Sequence changes in a minibinder against the VWFD domain of vitellogenin-3

Target, the VWFD domain of Caenorhabditis elegans vitellogenin-3: ATCKVGQSEVSTFDNVIYRAPLTTCYSLVAKDCSEQPRFAVLAKKINKNSEELLVKVVRREEEIVVKKSDDKFLVKVDEKKVNPTELEQYNIEILGDNLIVIRLPHGEVRFDGYTVKTNMPSVASQNQLCGLCGNNDGERDNEFMTADNYETEDVEEFHRSYLLKNEECE

Starting binder, 87 residues: SEQAEQLINILDSGAIELAEQGASTAETRAALKELRTIAQRMLEAGSGEERRRYLVELRERVAEKLERFADDPEMQEILDRVAAAAQ

The two are predicted to dock like this:
């Protein structure tokens, strides 16, 4: 199953499409919400006027931040810049000139600078995911479970619940 | 071994919680990674004596980090949970 998140639109793991404008605050795209979390994926706009995203992928031992600048991917691992020749040791791969792949436990994140795609096997993660991408449970109706663990039919309430506001972003 | 698994879970969950809240820094990630390395060695220890030695080391490093991060309430919460599990 694949979730796709762009600057204003989400296609969930269960193929529900809705409008969720990203801001310069991180939004939770997808996270392992089990008792033993293994990853989180977050995204925001680089600035208010850009369609380009900044993506954060958190694994148990590394925080990876990536953006595309001047047709190149700039990658930081634990806030240290990583040269392209070092990416393999972090299970990060650049395919062609315009796609970066970051491995997850039982899945991967694919990013082209504008759309973050999270690929997860449906069976392995169906009931334990949360975020803008939904829970990957194979059901399409009534699946807007907010970050506060209640269902809503209000898409704006749902997507707002995954926005991580702070004083440095808007 | 059960204790080591609990310690690893607390540290991994804490690292993800910090990153999610935007509270993660190079210093907090490094600190949690250091503690996780010690807990992993506890898990892989071949004897009770070896495991106890790593547990003592972990307790010492947690105490040091509680002082170092005294101004960081999110880290304090994580480190307090680690300290409790290390008892």
């Amino acid at each position: 199953a694949t979730c796709k998140v762009g600057q204003s639109e989400v296609s969930t793991f269960d193929n529900v499409i809705y409008r969720a404008p990203l801001t310069t605050c991180y939004s939770l795209v997808a996270k392992d919400c089990s008792e033993q979390p293994r990853f989180a994926v977050l995204a925001k706009k680089i600035n208010k006027n850009s369609e380009e995203l900044l993506v954060k992928v958190v694994r148990r031992e590394e925080e990876i931040v990536v953006k595309k600048s001047d047709d190149k991917f700039l990658v930081k691992v634990d806030e240290k810049k990583v040269n392209p020749t070092e990416l393999e040791q972090y299970n990060i791969e650049i395919l062609g000139d315009n796609l970066i792949v970051i491995r997850l436990p039982h899945g991967e994140v694919r990013f082209d600078g504008y759309t973050v795609k999270t690929n997860m096997p449906s069976v392995a993660s169906q009931n334990q995911l949360c975020g803008l991408c939904g829970n990957n449970d194979g059901e399409r109706d009534n699946e807007f479970m907010t970050a506060d663990n209640y269902e809503t039919e209000d898409v704006e309430e749902f997507h707002r619940s995954y926005l991580l506001k702070n004083e440095e972003c808007e | 071994s059960e204790q080591a698994e609990q310690l690893i879970n607390i540290l991994d969950s804490g690292a993800i919680e910090l990153a999610e809240q935007g509270a993660s820094t190079a210093e907090t990630r490094a600190a949690l990674k250091e503690l996780r390395t010690i807990a992993q060695r506890m898990l892989e220890a071949g004897s009770g004596e070896e495991r106890r030695r790593y547990l003592v080391e972990l307790r010492e490093r947690v105490a040091e980090k509680l002082e170092r991060f005294a101004d960081d309430p999110e880290m304090q919460e994580i480190l307090d949970r680690v300290a409790a599990a290390a008892q």

The site combined target strands carrying K31, F39, V58 and E63 with loops carrying P37, R60, E61, D78 and E79. On the binder's first helix, I16 and A19 lay against the nonpolar part of this surface, while D12 and E20 formed salt bridges with target R60 and K31, respectively. On its second helix, R29, K33 and R36 faced acidic target residues.

All structures and effects reported here were predicted by a structural model and remain unverified by experiment. Each step made one or more swaps in the best binder so far, called the parent, and was compared with it.

Step 1 made S13→G + A15→F in the first helix. S13 had grazed target E35 and P37, and A15 had lacked a stable contact. The variant was predicted to bind far better and became the parent. F15 lay against target R60 and E61, while G13 stayed lightly in touch with P37. The ring probably buried more surface and glycine may have eased the helix's approach, but their contributions were not separated.

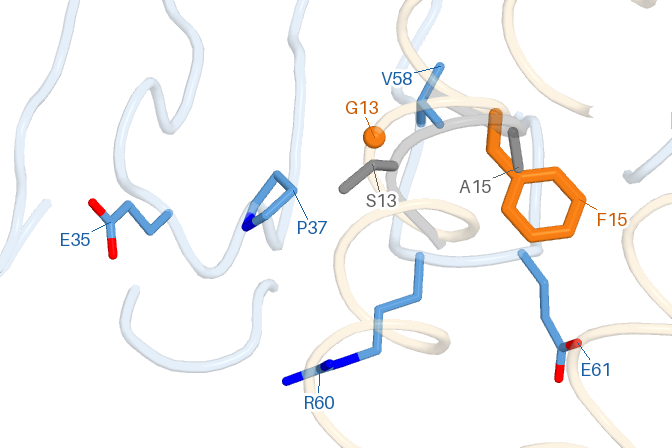
S13→G + A15→F near target E35, P37, V58, R60 and E61, with old side chains gray, new ones orange and target residues blue. The close-ups each come from a single predicted structure, whose polar contacts are dashed; the discussion ignores those that don't recur across predictions.

Step 2 combined I16→V + D72→S. I16 had contacted target K31, P37, F39, A40 and V58, whereas D72, in a binder loop, had no lasting partner. Predicted binding was about the same, and the parent was kept. V16 gave up target A40 and V58 but reached R38, and binder G13 gained a backbone hydrogen bond with target P37. The gains and losses may have cancelled.

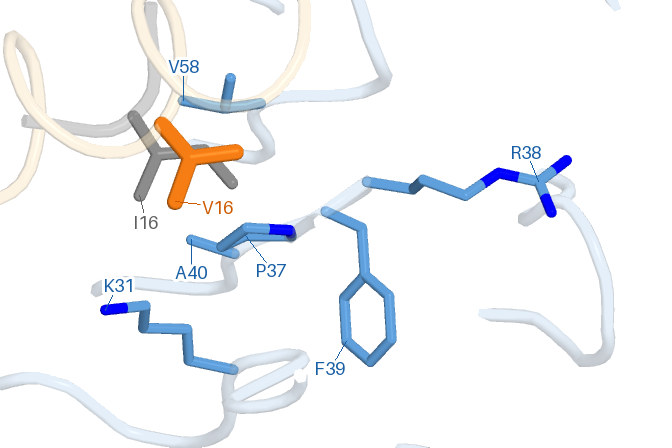
I16→V among target K31, P37, R38, F39, A40 and V58.

Step 3 introduced A26→P early in the second helix, where alanine had made no consistent target contact. This design was predicted to bind better and replaced the parent. P26 only brushed target E79, while binder F15 gained contact with target V58 and E62. Proline is often well tolerated at the start of a helix, and its rigidity may have helped position the neighbouring interface.

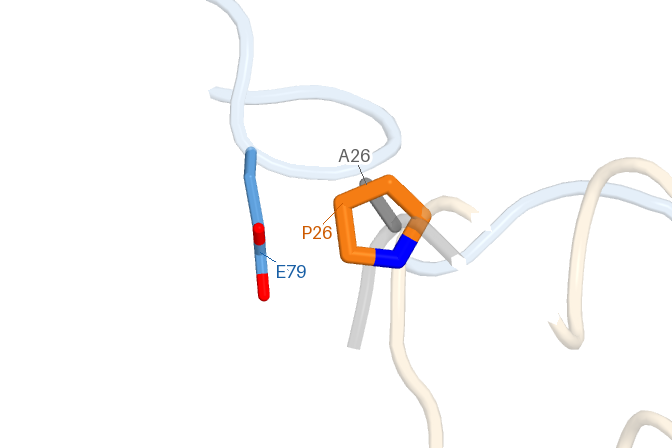
A26→P beside target E79.

Step 4 tested I16→V + E20→L + T37→S. I16 had rested on target P37, R38, F39, V58 and R59, E20 had paired with target K31, and T37 in the second helix had no regular partner. The combination was predicted to bind far worse and was discarded. V16 retained only target P37 and F39, and L20 touched K31 and L42 without a salt bridge. Losing both packing and charge pairing was a plausible cause.

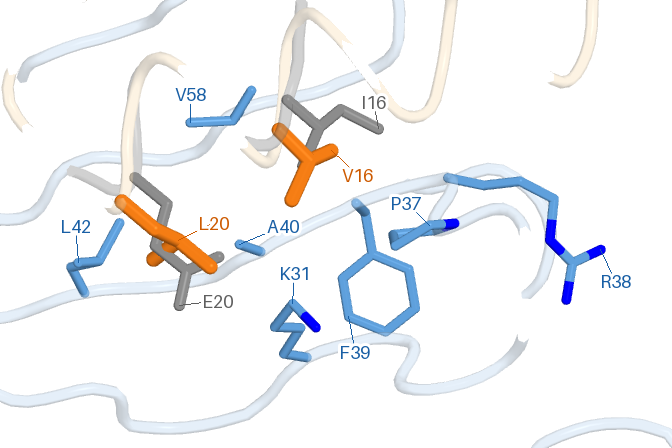
I16→V + E20→L with target K31, P37, F39, L42 and V58.

In step 5, D12→R + F15→A + I16→E changed three first-helix residues. D12 had touched target R60, F15 had covered V58, E61 and E62, and I16 had occupied the patch around F39. The result was predicted to bind far worse, and the parent stood. No reliable binding arrangement emerged. Repulsion from target R60, loss of the ring and a charge on the nonpolar patch could each have contributed.

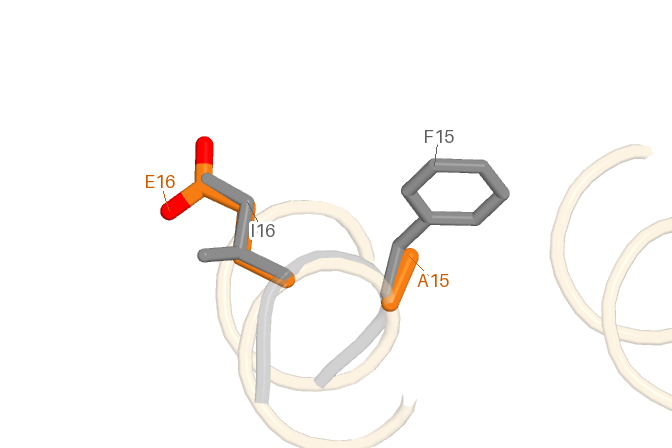
F15→A + I16→E, with the old binder overlaid on the new pose and no target residue near enough to draw.

Step 6 paired I10→S + E20→L. I10, in the first helix, had no persistent target contact, while E20 had bridged to target K31. Predicted binding was far worse, so neither swap was kept. The binder could not be placed with confidence. Besides the removal of the salt bridge, serine may have weakened the helix.

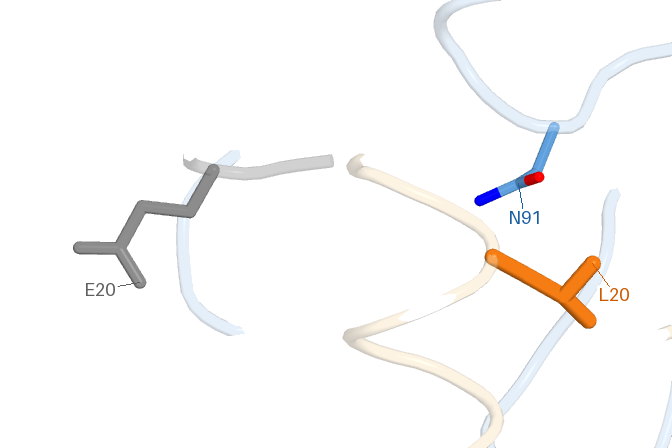
E20→L near target N91, with the old binder overlaid on the new pose.

Step 7 made E20→L + D72→S, again replacing the partner of target K31, this time alongside a loop residue outside the interface. The variant was predicted to bind worse and was dropped. L20 lay against target K31 and L42, and binder A19 lost its backbone hydrogen bond to target K56. Since D72→S had been part of the neutral step 2, the missing carboxylate at position 20 was the likelier cause.

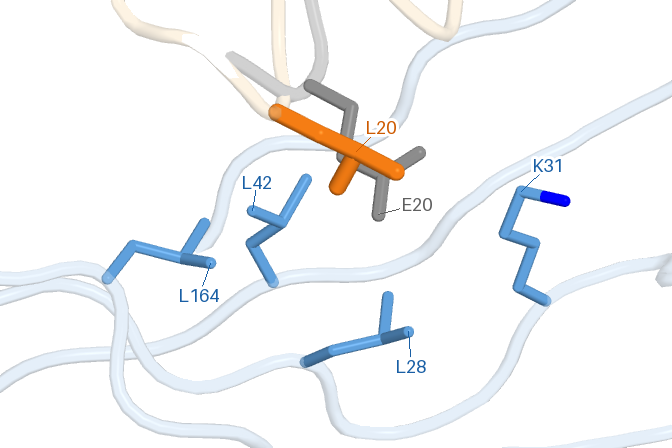
E20→L among target L28, K31, L42 and L164.

Step 8 applied Q6→R + A19→F + D72→S. Only A19 had consistently engaged the target, sitting against V58 and E63 and hydrogen bonding through its backbone to K56. Far worse binding was predicted, leaving the parent in place. The model found no dependable pose. A phenyl ring may have been too large for the space alanine occupied, although that swap was not tested alone.

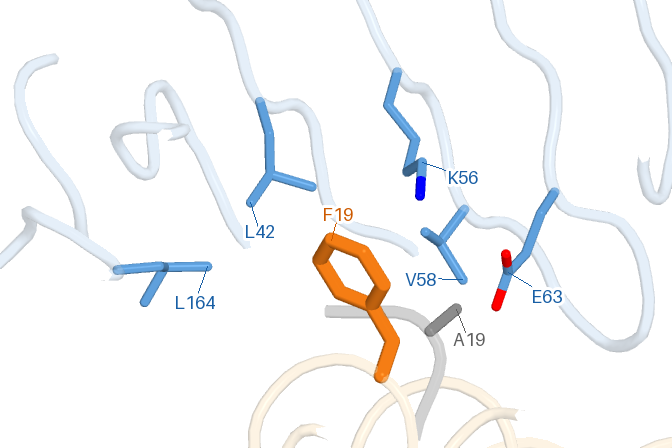
A19→F with target L42, K56, V58, E63 and L164.

Step 9 tried I16→V + A19→V, at positions that shared target V58 and also touched F39 and E63, respectively. This pair was predicted to bind worse and was not retained. V16 lost target R38 and R59, and V19 touched target K56 but lacked the backbone hydrogen bond. The branched side chain at 19 may have held the helix away from the strand.

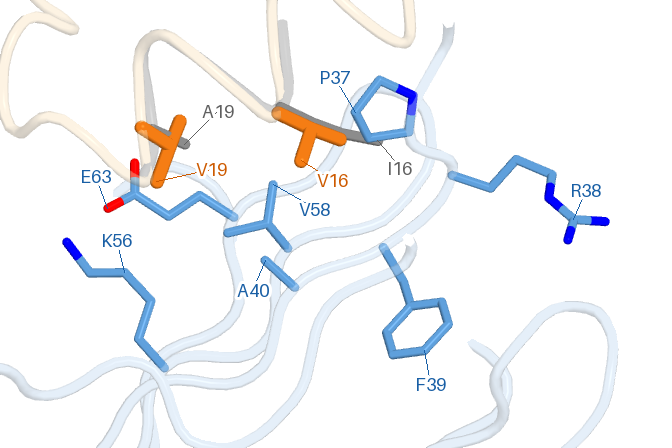
I16→V + A19→V near target P37, F39, K56, V58 and E63.

Step 10 joined I16→V + T37→S + L66→K. I16 had covered the patch around target F39, while neither T37 nor L66, in the third helix, had maintained a target contact. The design was predicted to bind better, and all three swaps passed into the new parent. V16 held target P37, R38, F39 and V58, and binder E17 and E20 gained target P37 and A40, respectively. These modest changes did not clearly explain the gain, and I16→V had also appeared in neutral and poorer variants.

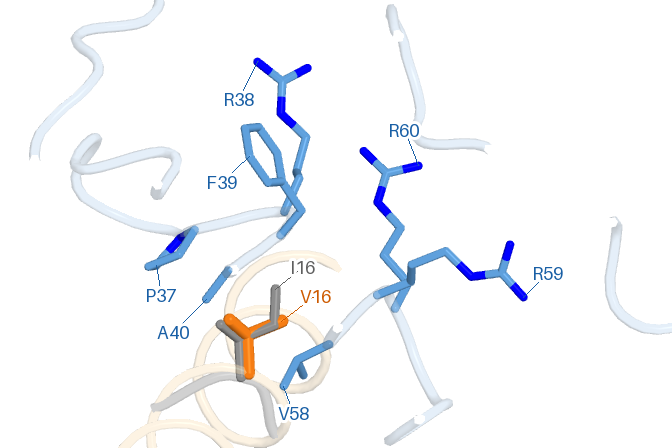
I16→V with target P37, R38, F39, A40 and V58.

Step 11 made V16→D + E20→Y. V16 had sat on the largely nonpolar patch, and E20 had touched target L28, A40 and L42 while pairing with K31. The variant was predicted to bind far worse and was set aside. Its position on the target was uncertain. Burying aspartate was probably costly, and tyrosine could not replace the salt bridge.

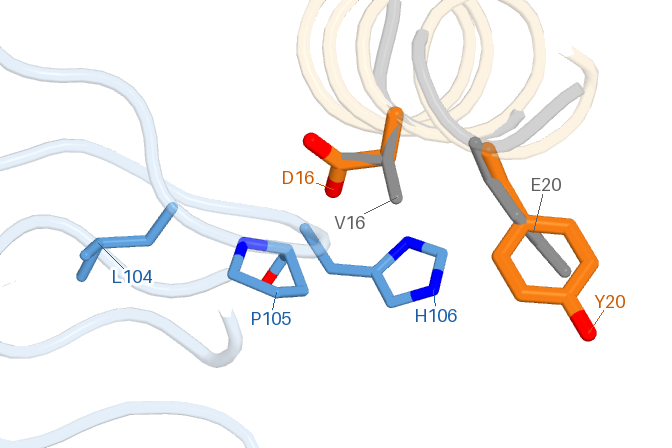
V16→D + E20→Y near target L104, P105 and H106, with the old binder overlaid on the new pose.

Step 12 was the single swap D12→S, at a residue that had leaned on target R60. Predicted binding was essentially unchanged, and the parent kept D12. Serine still touched target R60, and binder N9 gained a hydrogen bond to that arginine. A negative charge at position 12 therefore seemed dispensable.

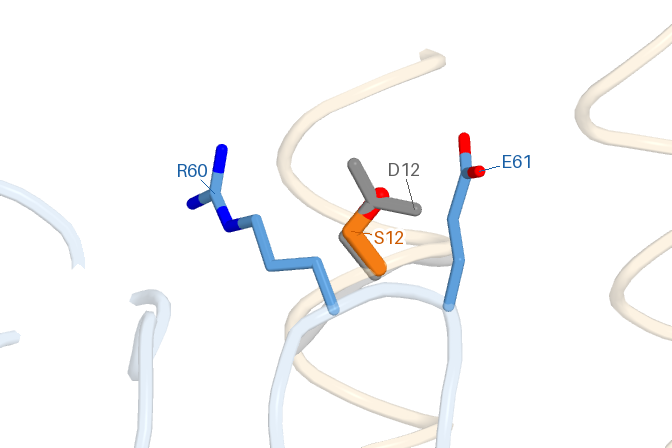
D12→S beside target R60 and E61.

Step 13 examined R29→K in the second helix. The arginine had formed salt bridges with target E63 and E79 and lain against D78 and E79. With lysine, the design was predicted to bind worse, so arginine stayed. K29 paired with target E63, D78 and E79 but no longer packed against the latter two. Charge alone was apparently insufficient, and arginine's broad, flat end may have fitted this loop more closely.

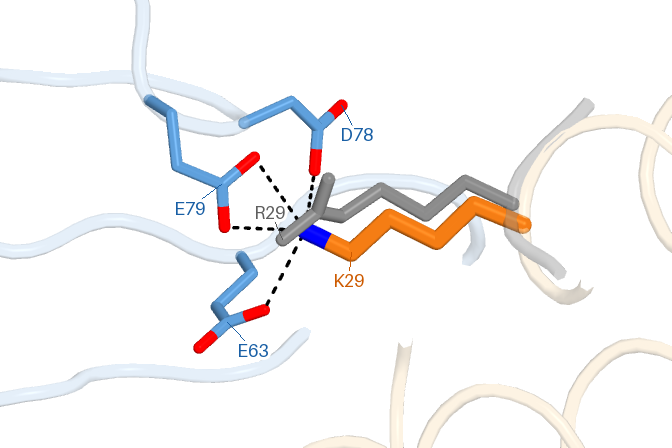
R29→K among target E63, D78 and E79.

Step 14 combined A19→V + Q21→K. A19 had engaged target K56, V58 and E63, whereas Q21 had no stable partner. Binding was predicted to be far worse, and both swaps were rejected. V19 again lacked the backbone hydrogen bond to target K56, and binder V16 lost target P37 and R38. The resemblance to step 9 suggested crowding at position 19, though the added lysine may also have mattered.

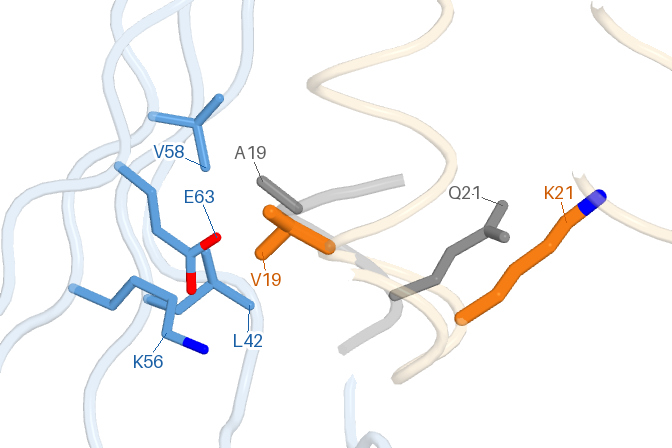
A19→V + Q21→K with target L42, K56, V58 and E63.

In step 15, D12→S + G13→I + V16→I altered residues that had touched target R60, skimmed Q36 and P37, and covered the F39 patch, respectively. This design was predicted to bind far worse and went no further. It had no well-defined placement. Because S12 and I16 had been tolerated in other designs, bulk at position 13 was the most likely cause.

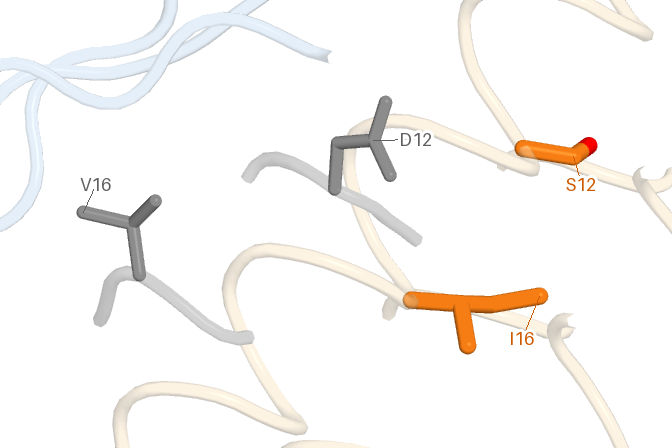
D12→S + V16→I, with the old binder superimposed on the new pose and no target residue within drawing range.

Step 16 tested G13→S + F15→Q. G13 had lightly touched target Q36 and P37, and F15 had rested on V58, E61 and E62. The prediction was for far worse binding, and the parent remained. S13 pressed against target P37 and Q15 hydrogen bonded to target E63, while binder V16 lost target R38, F39 and V58. New polar contacts apparently did not make up for the lost packing.

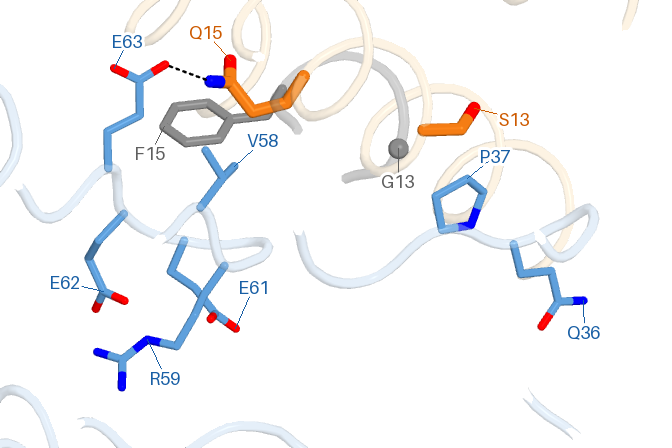
G13→S + F15→Q near target Q36, P37, V58, E61, E62 and E63.

Step 17 introduced I10→Y + F15→Q + E17→F. I10 had grazed target Q36, F15 had covered V58, E61 and E62, and E17 had touched P37. The variant was predicted to bind far worse and was not adopted. Y10 settled against target Q36, but Q15 made only glancing contacts and F17 held none consistently. Rings at these other positions did not appear to substitute for one at 15.

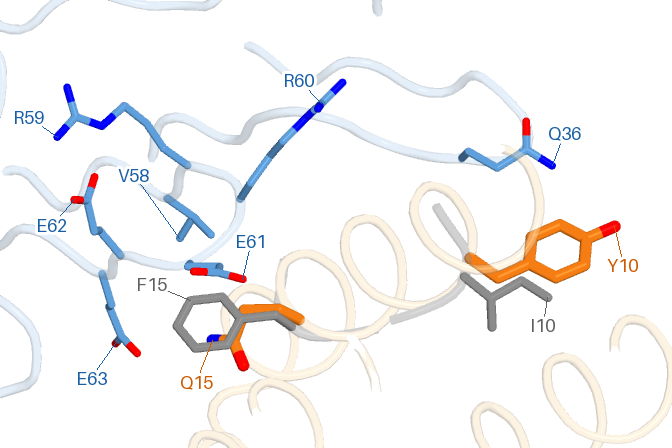
I10→Y + F15→Q with target Q36, V58, R60, E61 and E63.

Step 18 made A19→W + E20→Q + K33→V. A19 had fitted against target K56, V58 and E63, and E20 had paired with target K31. Binder K33 had bridged to target D78 and hydrogen bonded to the backbone of E61. Predicted binding was far worse, and the parent was retained. The model gave no trustworthy arrangement, possibly because tryptophan crowded the interface while the other swaps removed salt bridges.

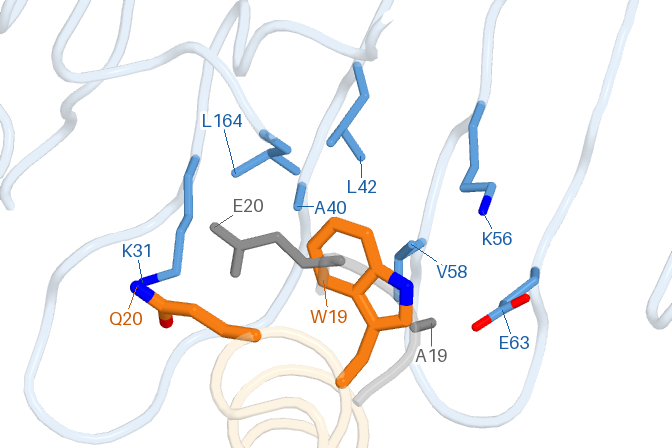
A19→W + E20→Q among target K31, A40, L42, K56, V58 and E63.

The best design overall came from step 10. It carried S13→G + A15→F + I16→V + A26→P + T37→S + L66→K, had a confidently modelled interface, and was predicted to bind far better than the starting binder.

Final binder: SEQAEQLINILDGGFVELAEQGASTPETRAALKELRSIAQRMLEAGSGEERRRYLVELRERVAEKKERFADDPEMQEILDRVAAAAQ

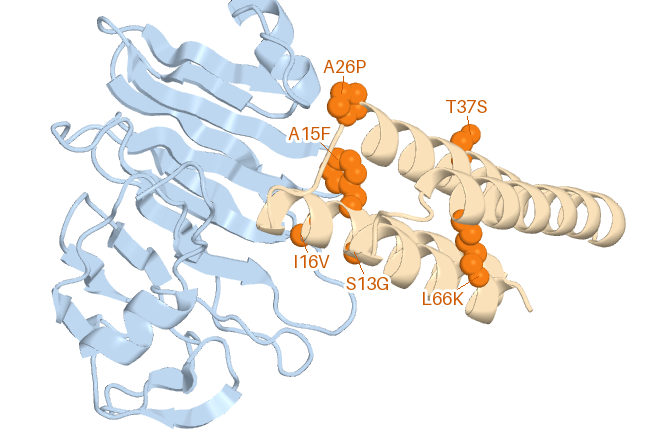
The whole final complex, with the target pale blue, the binder pale orange and side chains that differ from the start as orange spheres.

The predictions favored a first helix with a close-fitting nonpolar face: phenylalanine at binder position 15 against target V58, E61 and E62, and valine or isoleucine at 16 over target P37, F39 and V58. They favored small residues alongside, with glycine at 13 near target P37 and alanine at 19, whose backbone bonded to target K56. Complementary charges surrounded this centre. Binder E20 paired with target K31, while binder R29, K33 and R36 met the acidic group of target E61, E63, D78 and E79. Single swaps supported arginine over lysine at 29 and proline over alanine at 26, and showed that position 12 tolerated serine.

The changes to avoid, inferred from combined swaps, were added bulk at 13 or 19, loss of the ring at 15, an acidic residue at 16 and loss of the negative charge at 20.